# Shaping an antibody against an NfeD-like domain

The starting design is an antibody Fv set against an NfeD-like C-terminal domain-containing protein.

Target: MTVRFLNSTAARDIKPGDKIECFGEWYWVRYINYHGASLTLRLQPEDEPLSPLRENDRVVVTVPGDLMIDVEVR

Starting design: VH: EVQLLESGGGVVQPGGSLRLSCAASGFTFSKHNMNWVRQAPGRGLEWVSAIRRSGGDTYYADSVKGRFTISRDNSKNTLYLQMNSLRAEDTAVYYCAKRDFSYDSNGYLIQSSYWGQGTLVTVSS VL: DIVMTQSPLSLPVTPGEPASISCRSSQSLLQINNKWDLDWYLQKPGQSPQLLIYLASSRASGVPDRFSGSGSGTDFTLKISRVEAEDVGVYYCMQQQRAEYTFGQGTRLEIK

Folding the sequences together gives this model.
């Protein structure tokens, strides 16, 4: 069992390489596209191997920039 | 075939305790997050608690925080809900449930949802 | 937090007629792969809930095509083109932003 330390962070302040929580699960943020007041996050599940394959880029979530998201501190 | 079977429900007095179990089969239990959802008689669905596949992260509705504890034993493919300090408003059918996303052969995201049959908890004096 | 509001709460219908159920969220829902993450469930009498529609408009496996979902942002609709007796039950919309599920109050569909 791993204890996590979290910051509640506005979505617009998330950076590629951050690990975030969505849908009760943890994801690595691979890419971010900005669309005015919202952004699209391309996510990879925490426990999948890092891969350049297209399948890993298919977890794509669009959120408002001011949505508060839990980010793992490290 | 995915199956979820709840047990441990019964009649208990206010202030009492019960432990619910959910036996899981037909999937790799240790790879999936699990949830408890309840439904008071004649009422709507209310999310109660969730636990991640590792067992390290747990989440609770405000109405049950401090009184209920979700846990899992991945070696036994079993989800648990320890309910303490029970109140009349906790009277409900309790379901274990899971929500999954996967991709079809065309690359489209699909969702599956699985619910047990529920177990009745009655809190009455 | 986010509130999901359904209307109507009670929906008596004549068999063969269409039905429409509205779900409104207090804030814009998330999107997954460019689809709004909004589920519809049906709970038939004496049964557990079953998934009808996911991602606002996608039918779950085995769901007849008389069921359709639409909507965006905060406003979503479930339609049944011709109600059949087996469609009786309580319909719920649901969203998830974090671990928590949030359900609408439910719409009870009954045959006259």
């Amino acid at each position: 069992m791993t204890v996590r330390f979290l910051n509640s962070t506005a979505a617009r302040d998330i950076k590629p390489g951050d690990k975030i929580e969505c849908f009760g699960e943890w994801y690595w943020v691979r890419y971010i596209n900005y669309h005015g007041a919202s952004l699209t996050l391309r996510l990879q599940p925490e426990d999948e191997p890092l891969s350049p394959l297209r399948e890993n880029d298919r977890v794509v979530v669009t959120v408002p920039g001011d949505l508060m998201i839990d980010v793992e501190v490290r | 075939e995915v199956q979820l079977l709840e047990s441990g429900g019964g009649v208990v007095q206010p202030g009492g305790s019960l432990r619910l179990s959910c036996a899981a089969s037909g999937f790799t239990f240790s790879k999936h997050n699990m949830n408890w959802v309840r439904q008071a008689p004649g009422r709507g669905l209310e999310w109660v608690s969730a636990i991640r596949r590792s067992g390290g992260d747990t989440y609770y509705a405000d109405s049950v925080k401090g009184r209920f504890t979700i846990s899992r034993d991945n070696s036994k493919n079993t989800l648990y809900l320890q309910m303490n300090s029970l109140r009349a408003e906790d009277t409900a059918v309790y379901y274990c449930a899971k929500r999954d996303f996967s991709y079809d052969s065309n690359g489209y995201l699909i969702q599956s949802s699985y619910w047990g049959q529920g177990t009745l908890v009655t809190v009455s004096s | 937090d986010i509130v999901m509001t359904q209307s109507p709460l009670s929906l008596p219908v004549t068999p063969g007629e269409p039905a429409s159920i509205s779900c409104r969220s207090s804030q814009s829902l998330l999107q997954i792969n460019n689809k709004w993450d909004l589920d519809w469930y049906l709970q038939k009498p004496g049964q557990s809930p079953q998934l009808l529609i996911y991602l606002a408009s996608s039918r779950a496996s085995g769901v007849p095509d008389r069921f359709s979902g639409s909507g965006s942002g905060t406003d979503f609709t479930l339609k049944i083109s011709r109600v059949e007796a087996e469609d009786v039950g309580v319909y719920y919309c649901m969203q998830q932003q974090r671990a928590e599920y949030t359900f609408g109050q439910g719409t009870r569909l009954e045959i006259k």

Numbering is sequential along each chain. Antibody residues are marked heavy or light, and the rest are the target's. All structures and binding effects here are computed, not measured.

The heavy chain brings charge: heavy R52 pairs with E21, heavy R53 with E25 and D47, and heavy D57 with R4. Light L30, I32 and Q96 gather around F23, while light Q31 and N33 bond to the backbone of T62 and V60.

## Heavy G55->K

What does a lysine do in CDR-H2? The mutant is predicted to bind worse. The glycine only grazed M1, and the mutant has no reliable placement, so the cause is unclear.

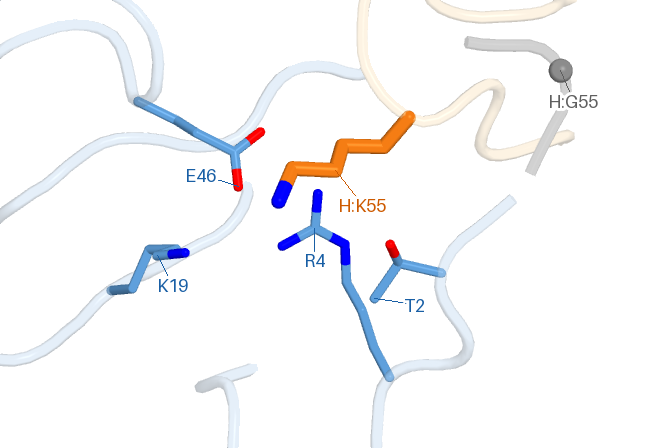
Heavy G55->K overlaid on the earlier pose near T2, R4, K19 and E46, with the old side chain gray, the new orange and the target blue. Only one of the repeated predictions is pictured each time, with dashes for its possible hydrogen bonds; the description keeps to bonds found in a majority of the models.

## Heavy R52->M + light N33->W

Can two polar residues turn hydrophobic? Computed binding goes down, and the pose becomes uncertain. Methionine cannot make heavy R52's salt bridge, and tryptophan lacks the amide with which light N33 could bond to the R58 and V60 backbone. Either loss may matter.

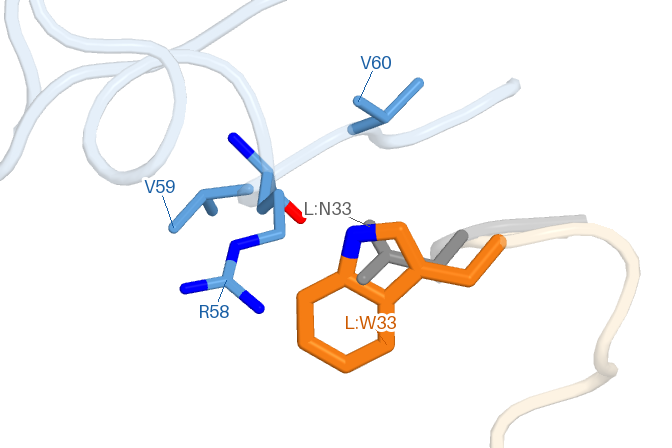
Light N33->W overlaid on the earlier pose beside R58, V59 and V60.

## Heavy R53->S + heavy G107->L

What if CDR-H2 sheds a charge while CDR-H3 gains bulk? This is expected to be a weaker binder, with no dependable pose. Serine cannot pair with E25 and D47 as arginine did, a plausible cause, though leucine also replaces a glycine that brushed R58.

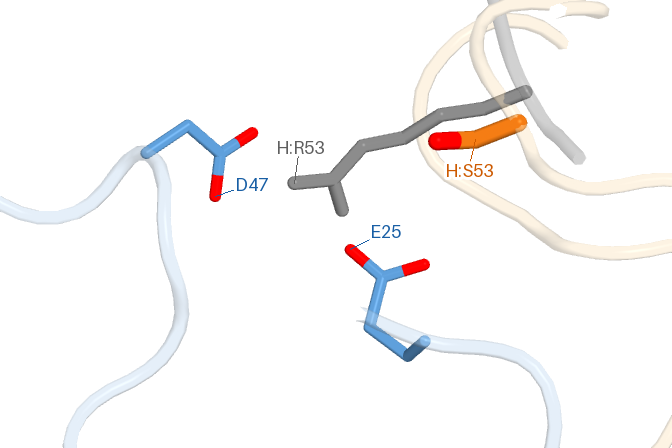
Heavy R53->S overlaid on the earlier pose, with E25 and D47.

## Heavy G107->D + light S28->L

How about an acid in CDR-H3 and a leucine in CDR-L1? The modelled interaction gets much stronger, making this the current lead. Light L28 rests against P64, where serine had no lasting contact. Heavy D107 only skims N56, although its charge may suit nearby R54 and R58. Heavy R52 also trades E21 for E25, E46 and D47. The credit cannot be split between the swaps.

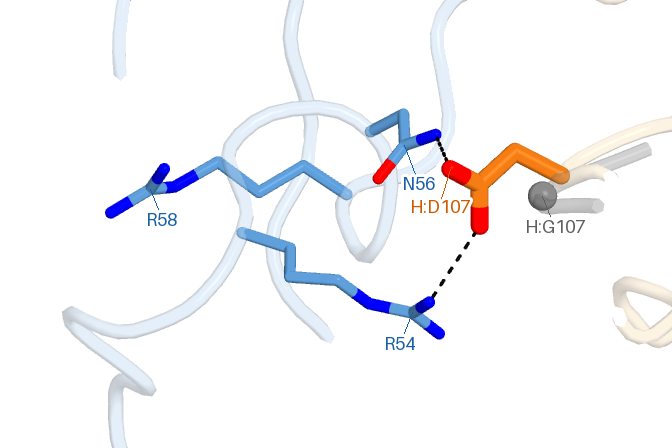
Heavy G107->D with the target's R54, N56 and R58.

## Heavy Y59->W

Does the choice of aromatic matter in CDR-H2? Tryptophan is predicted to destabilize the complex. Both rings lie against G24, but only tyrosine hydrogen-bonds to W26, suggesting that its hydroxyl contributes.

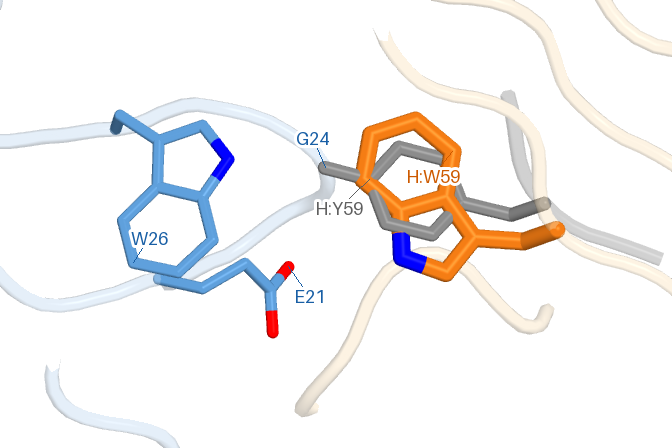
Heavy Y59->W with E21, G24 and W26.

## Heavy S54->R + heavy G56->D

What do two more charges in CDR-H2 bring? Computed binding stays about level. Heavy R54 bridges to D47, where serine made no steady contact, but heavy D56, replacing a glycine that grazed M1 and T2, sits near the like-charged E46. The effects may cancel.

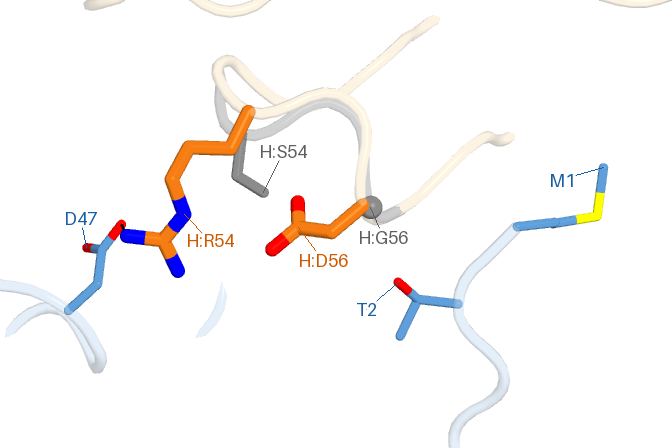
Heavy S54->R + heavy G56->D with M1, T2 and D47.

## Heavy Y103->F + light L30->V

Can CDR-H3 and CDR-L1 each be trimmed? The pair is predicted to bind worse. Heavy F103 lies against R58 and V59 but lacks tyrosine's hydrogen bond to the R58 backbone. Light V30 reaches only V63, whereas leucine also covered F23 and V61. Either could be responsible.

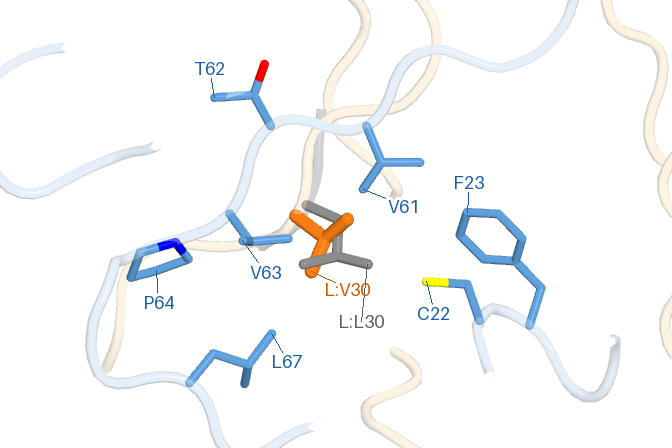
Light L30->V with F23, V61, V63 and neighbouring target residues.

## Light R98->G

What happens without this CDR-L3 side chain? The modelled interaction gets weaker. Salt bridges to E21 and D70 vanish. Glycine bonds to the F23 backbone, but light Q97 loses its own bond there and light L30 leaves V61, so charge may be only part of the explanation.

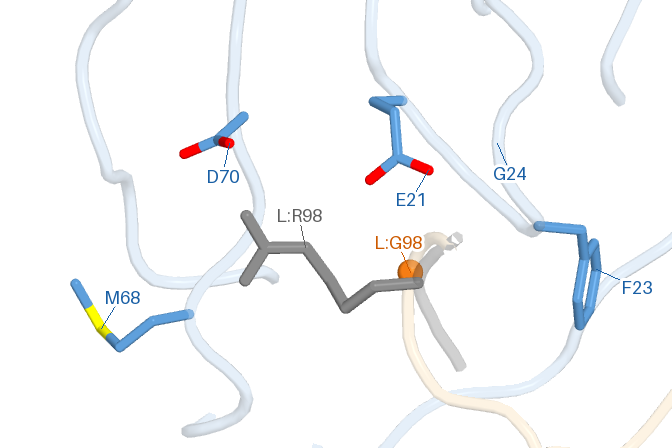
Light R98->G with E21, F23, G24, M68 and D70.

## Heavy G56->D

How does this aspartate fare alone? Predicted binding hardly moves. It hydrogen-bonds to T2, which glycine scarcely reached, but heavy D57 now lies near E46, a repulsion that may offset the gain.

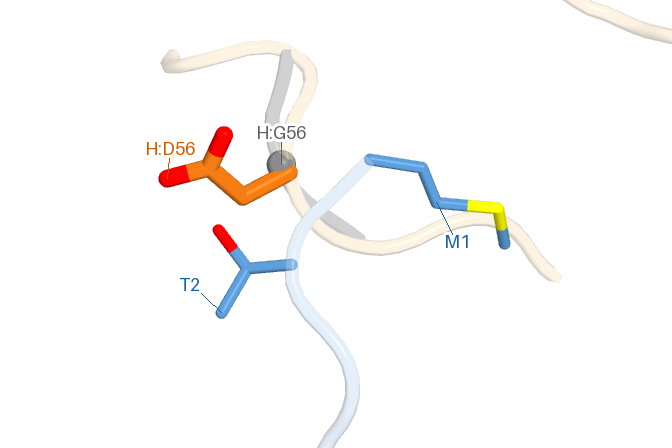
Heavy G56->D with M1 and T2.

## Heavy R53->Y + heavy Y59->L

What about tyrosine and leucine at these CDR-H2 positions? The mutant is expected to be a far weaker binder, and its placement is unresolved. It gives up both the charge facing E25 and D47 and the hydroxyl available to W26. Earlier mutants lacking either also slipped, so both may count.

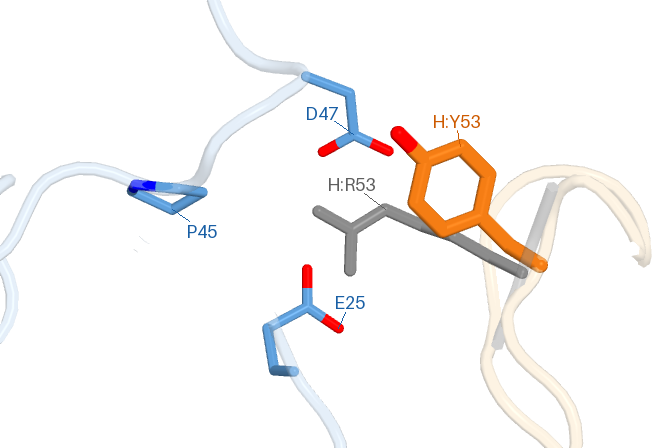
Heavy R53->Y overlaid on the earlier pose, with E25, P45 and D47.

## Heavy D107->V + light L30->W

Suppose both positions become more hydrophobic? Computed binding goes down sharply, leaving no trustworthy pose. Tryptophan may be too large for leucine's place among F23, V61 and V63, though removing the acid that skimmed N56 could also contribute.

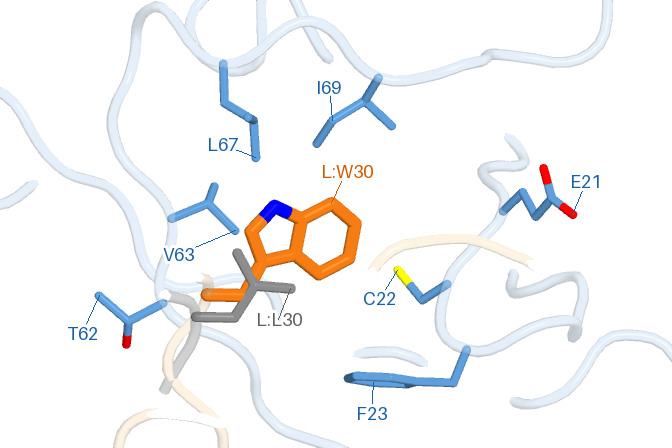
Light L30->W with F23, V63, L67 and surrounding target residues.

## Light D37->V

What does valine do in place of this CDR-L1 acid? It is predicted to stabilize the complex greatly, and the mutant becomes the current lead. Aspartate hardly met F23, while valine packs against it. A nonpolar neighbour probably suits that ring better than a charge that is costly to strip of water. Light R98 also gains a backbone bond to G24, and light N33 regains one to V60.

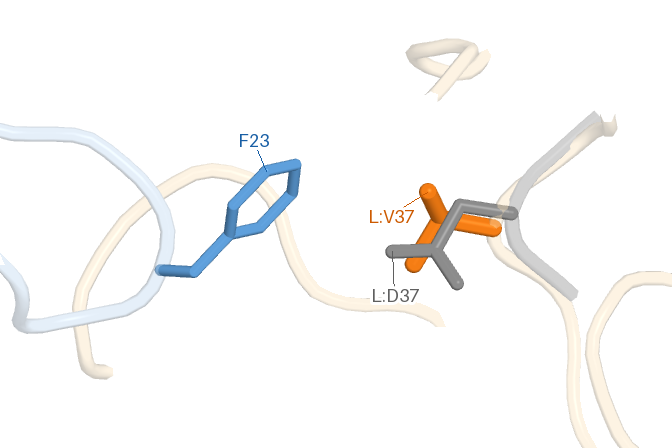
Light D37->V beside F23.

## Light R98->G

How does this swap behave with light V37 present? The modelled interaction is essentially unchanged. The bridges to E21 and D70 disappear again, but glycine keeps the backbone bond to G24 and adds one to F23. This time no contacts are lost elsewhere, which may explain the tolerance.

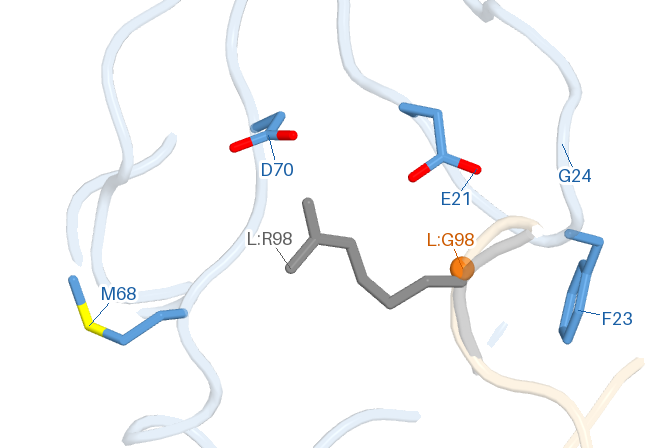
Light R98->G with E21, F23, G24, M68 and D70.

## Light L30->Y

What about tyrosine at this CDR-L1 position? It is predicted to bind worse. The ring adds V61 and L67 to leucine's contacts with F23 and V63, but light R98 loses its bond to G24. Extra bulk may disturb the surrounding fit, so more contact need not help.

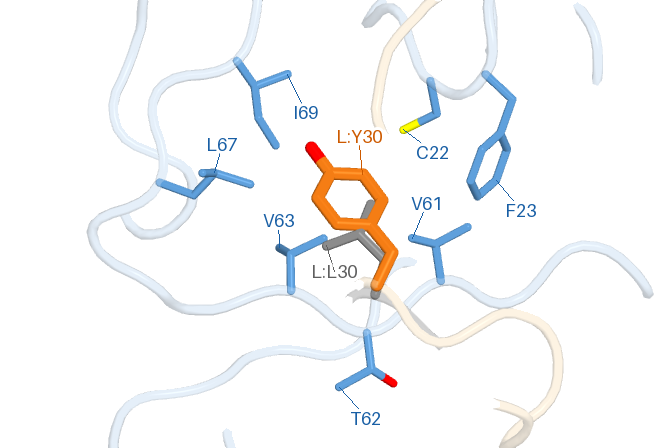
Light L30->Y with F23, V61, V63, L67 and their neighbours.

## Heavy D57->L + light A99->Y

Can CDR-H2 and CDR-L3 each take a bulkier residue? The modelled interaction gets much weaker. Heavy L57 leans on R4 and W26 without aspartate's salt bridge to R4. Light Y99 scarcely reaches E21, to which alanine's backbone was bonded. Light L28 also leaves P64, and neither swap can be singled out.

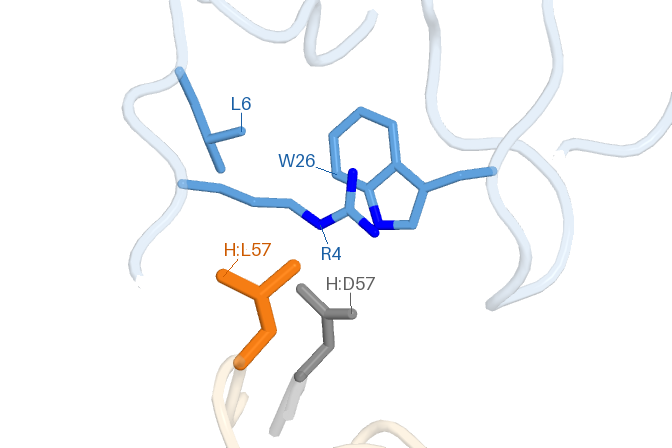
Heavy D57->L with R4, L6 and W26.

## Heavy S54->R

What does this CDR-H2 arginine do alone? Computed binding is about the same. Like serine, it finds no lasting partner, so the bridge to D47 seen earlier is not dependable.

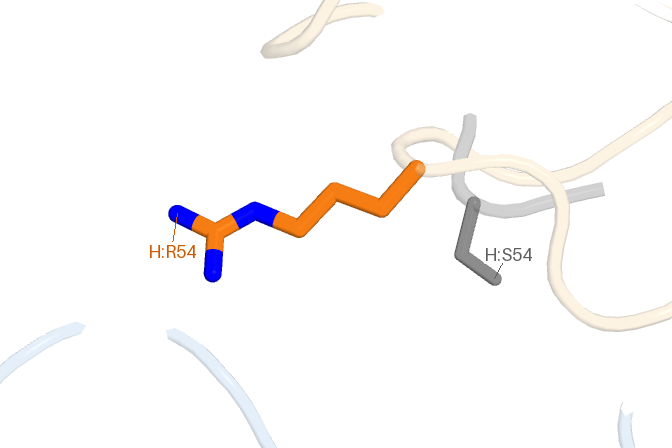
Heavy S54->R, with no target residue close enough to draw.

## Heavy G56->D

And this aspartate, with light V37 in place? It is expected to bind about as well as the current lead. It sits against T2, which glycine only brushed, while light I32 loses touch with F23.

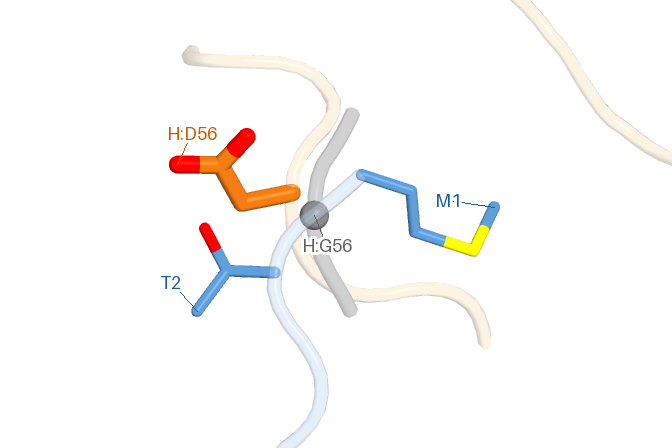
Heavy G56->D with M1 and T2.

## What the target asks of a binder

The best design carries heavy G107->D + light S28->L + light D37->V. It is predicted to bind far better than the start, with a confidently modelled interface.

Final design: VH: EVQLLESGGGVVQPGGSLRLSCAASGFTFSKHNMNWVRQAPGRGLEWVSAIRRSGGDTYYADSVKGRFTISRDNSKNTLYLQMNSLRAEDTAVYYCAKRDFSYDSNDYLIQSSYWGQGTLVTVSS VL: DIVMTQSPLSLPVTPGEPASISCRSSQLLLQINNKWVLDWYLQKPGQSPQLLIYLASSRASGVPDRFSGSGSGTDFTLKISRVEAEDVGVYYCMQQQRAEYTFGQGTRLEIK

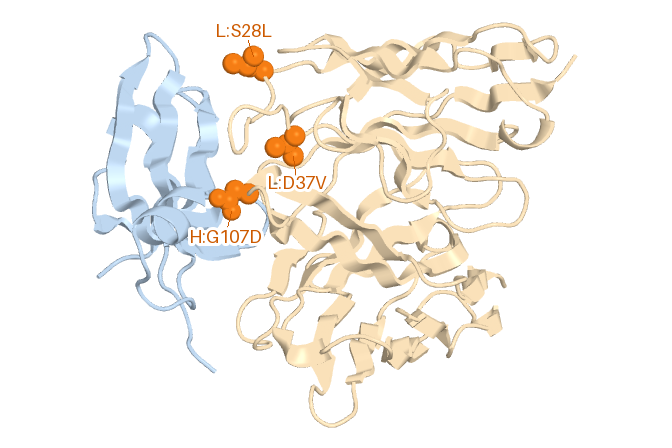
The final complex, target pale blue and binder pale orange, with changed side chains as orange spheres.

The predictions favor nonpolar cover for F23 and its neighbours: valine at light 37, the one gain traced to a single swap, and leucine at light 30. Light L28 extends that cover to P64, while light Q31 and N33 hold the backbone of the adjoining strand.

Elsewhere they favor matched charges, though this evidence comes from paired swaps. Heavy R52 and R53 face the acidic patch of E25, E46 and D47, heavy D57 meets R4, and heavy D107 pairs with R58 in the final model. Tyrosines at heavy 59 and 103 supply hydrogen bonds to W26 and the R58 backbone.

The predictions argue against an acid beside F23, aromatics at light 30, lysine at heavy 55, tryptophan at heavy 59, and neutralizing the paired heavy-chain charges. Added charges at heavy 54 and 56 bring no computed gain, and light R98's side chain appears dispensable once light V37 is present.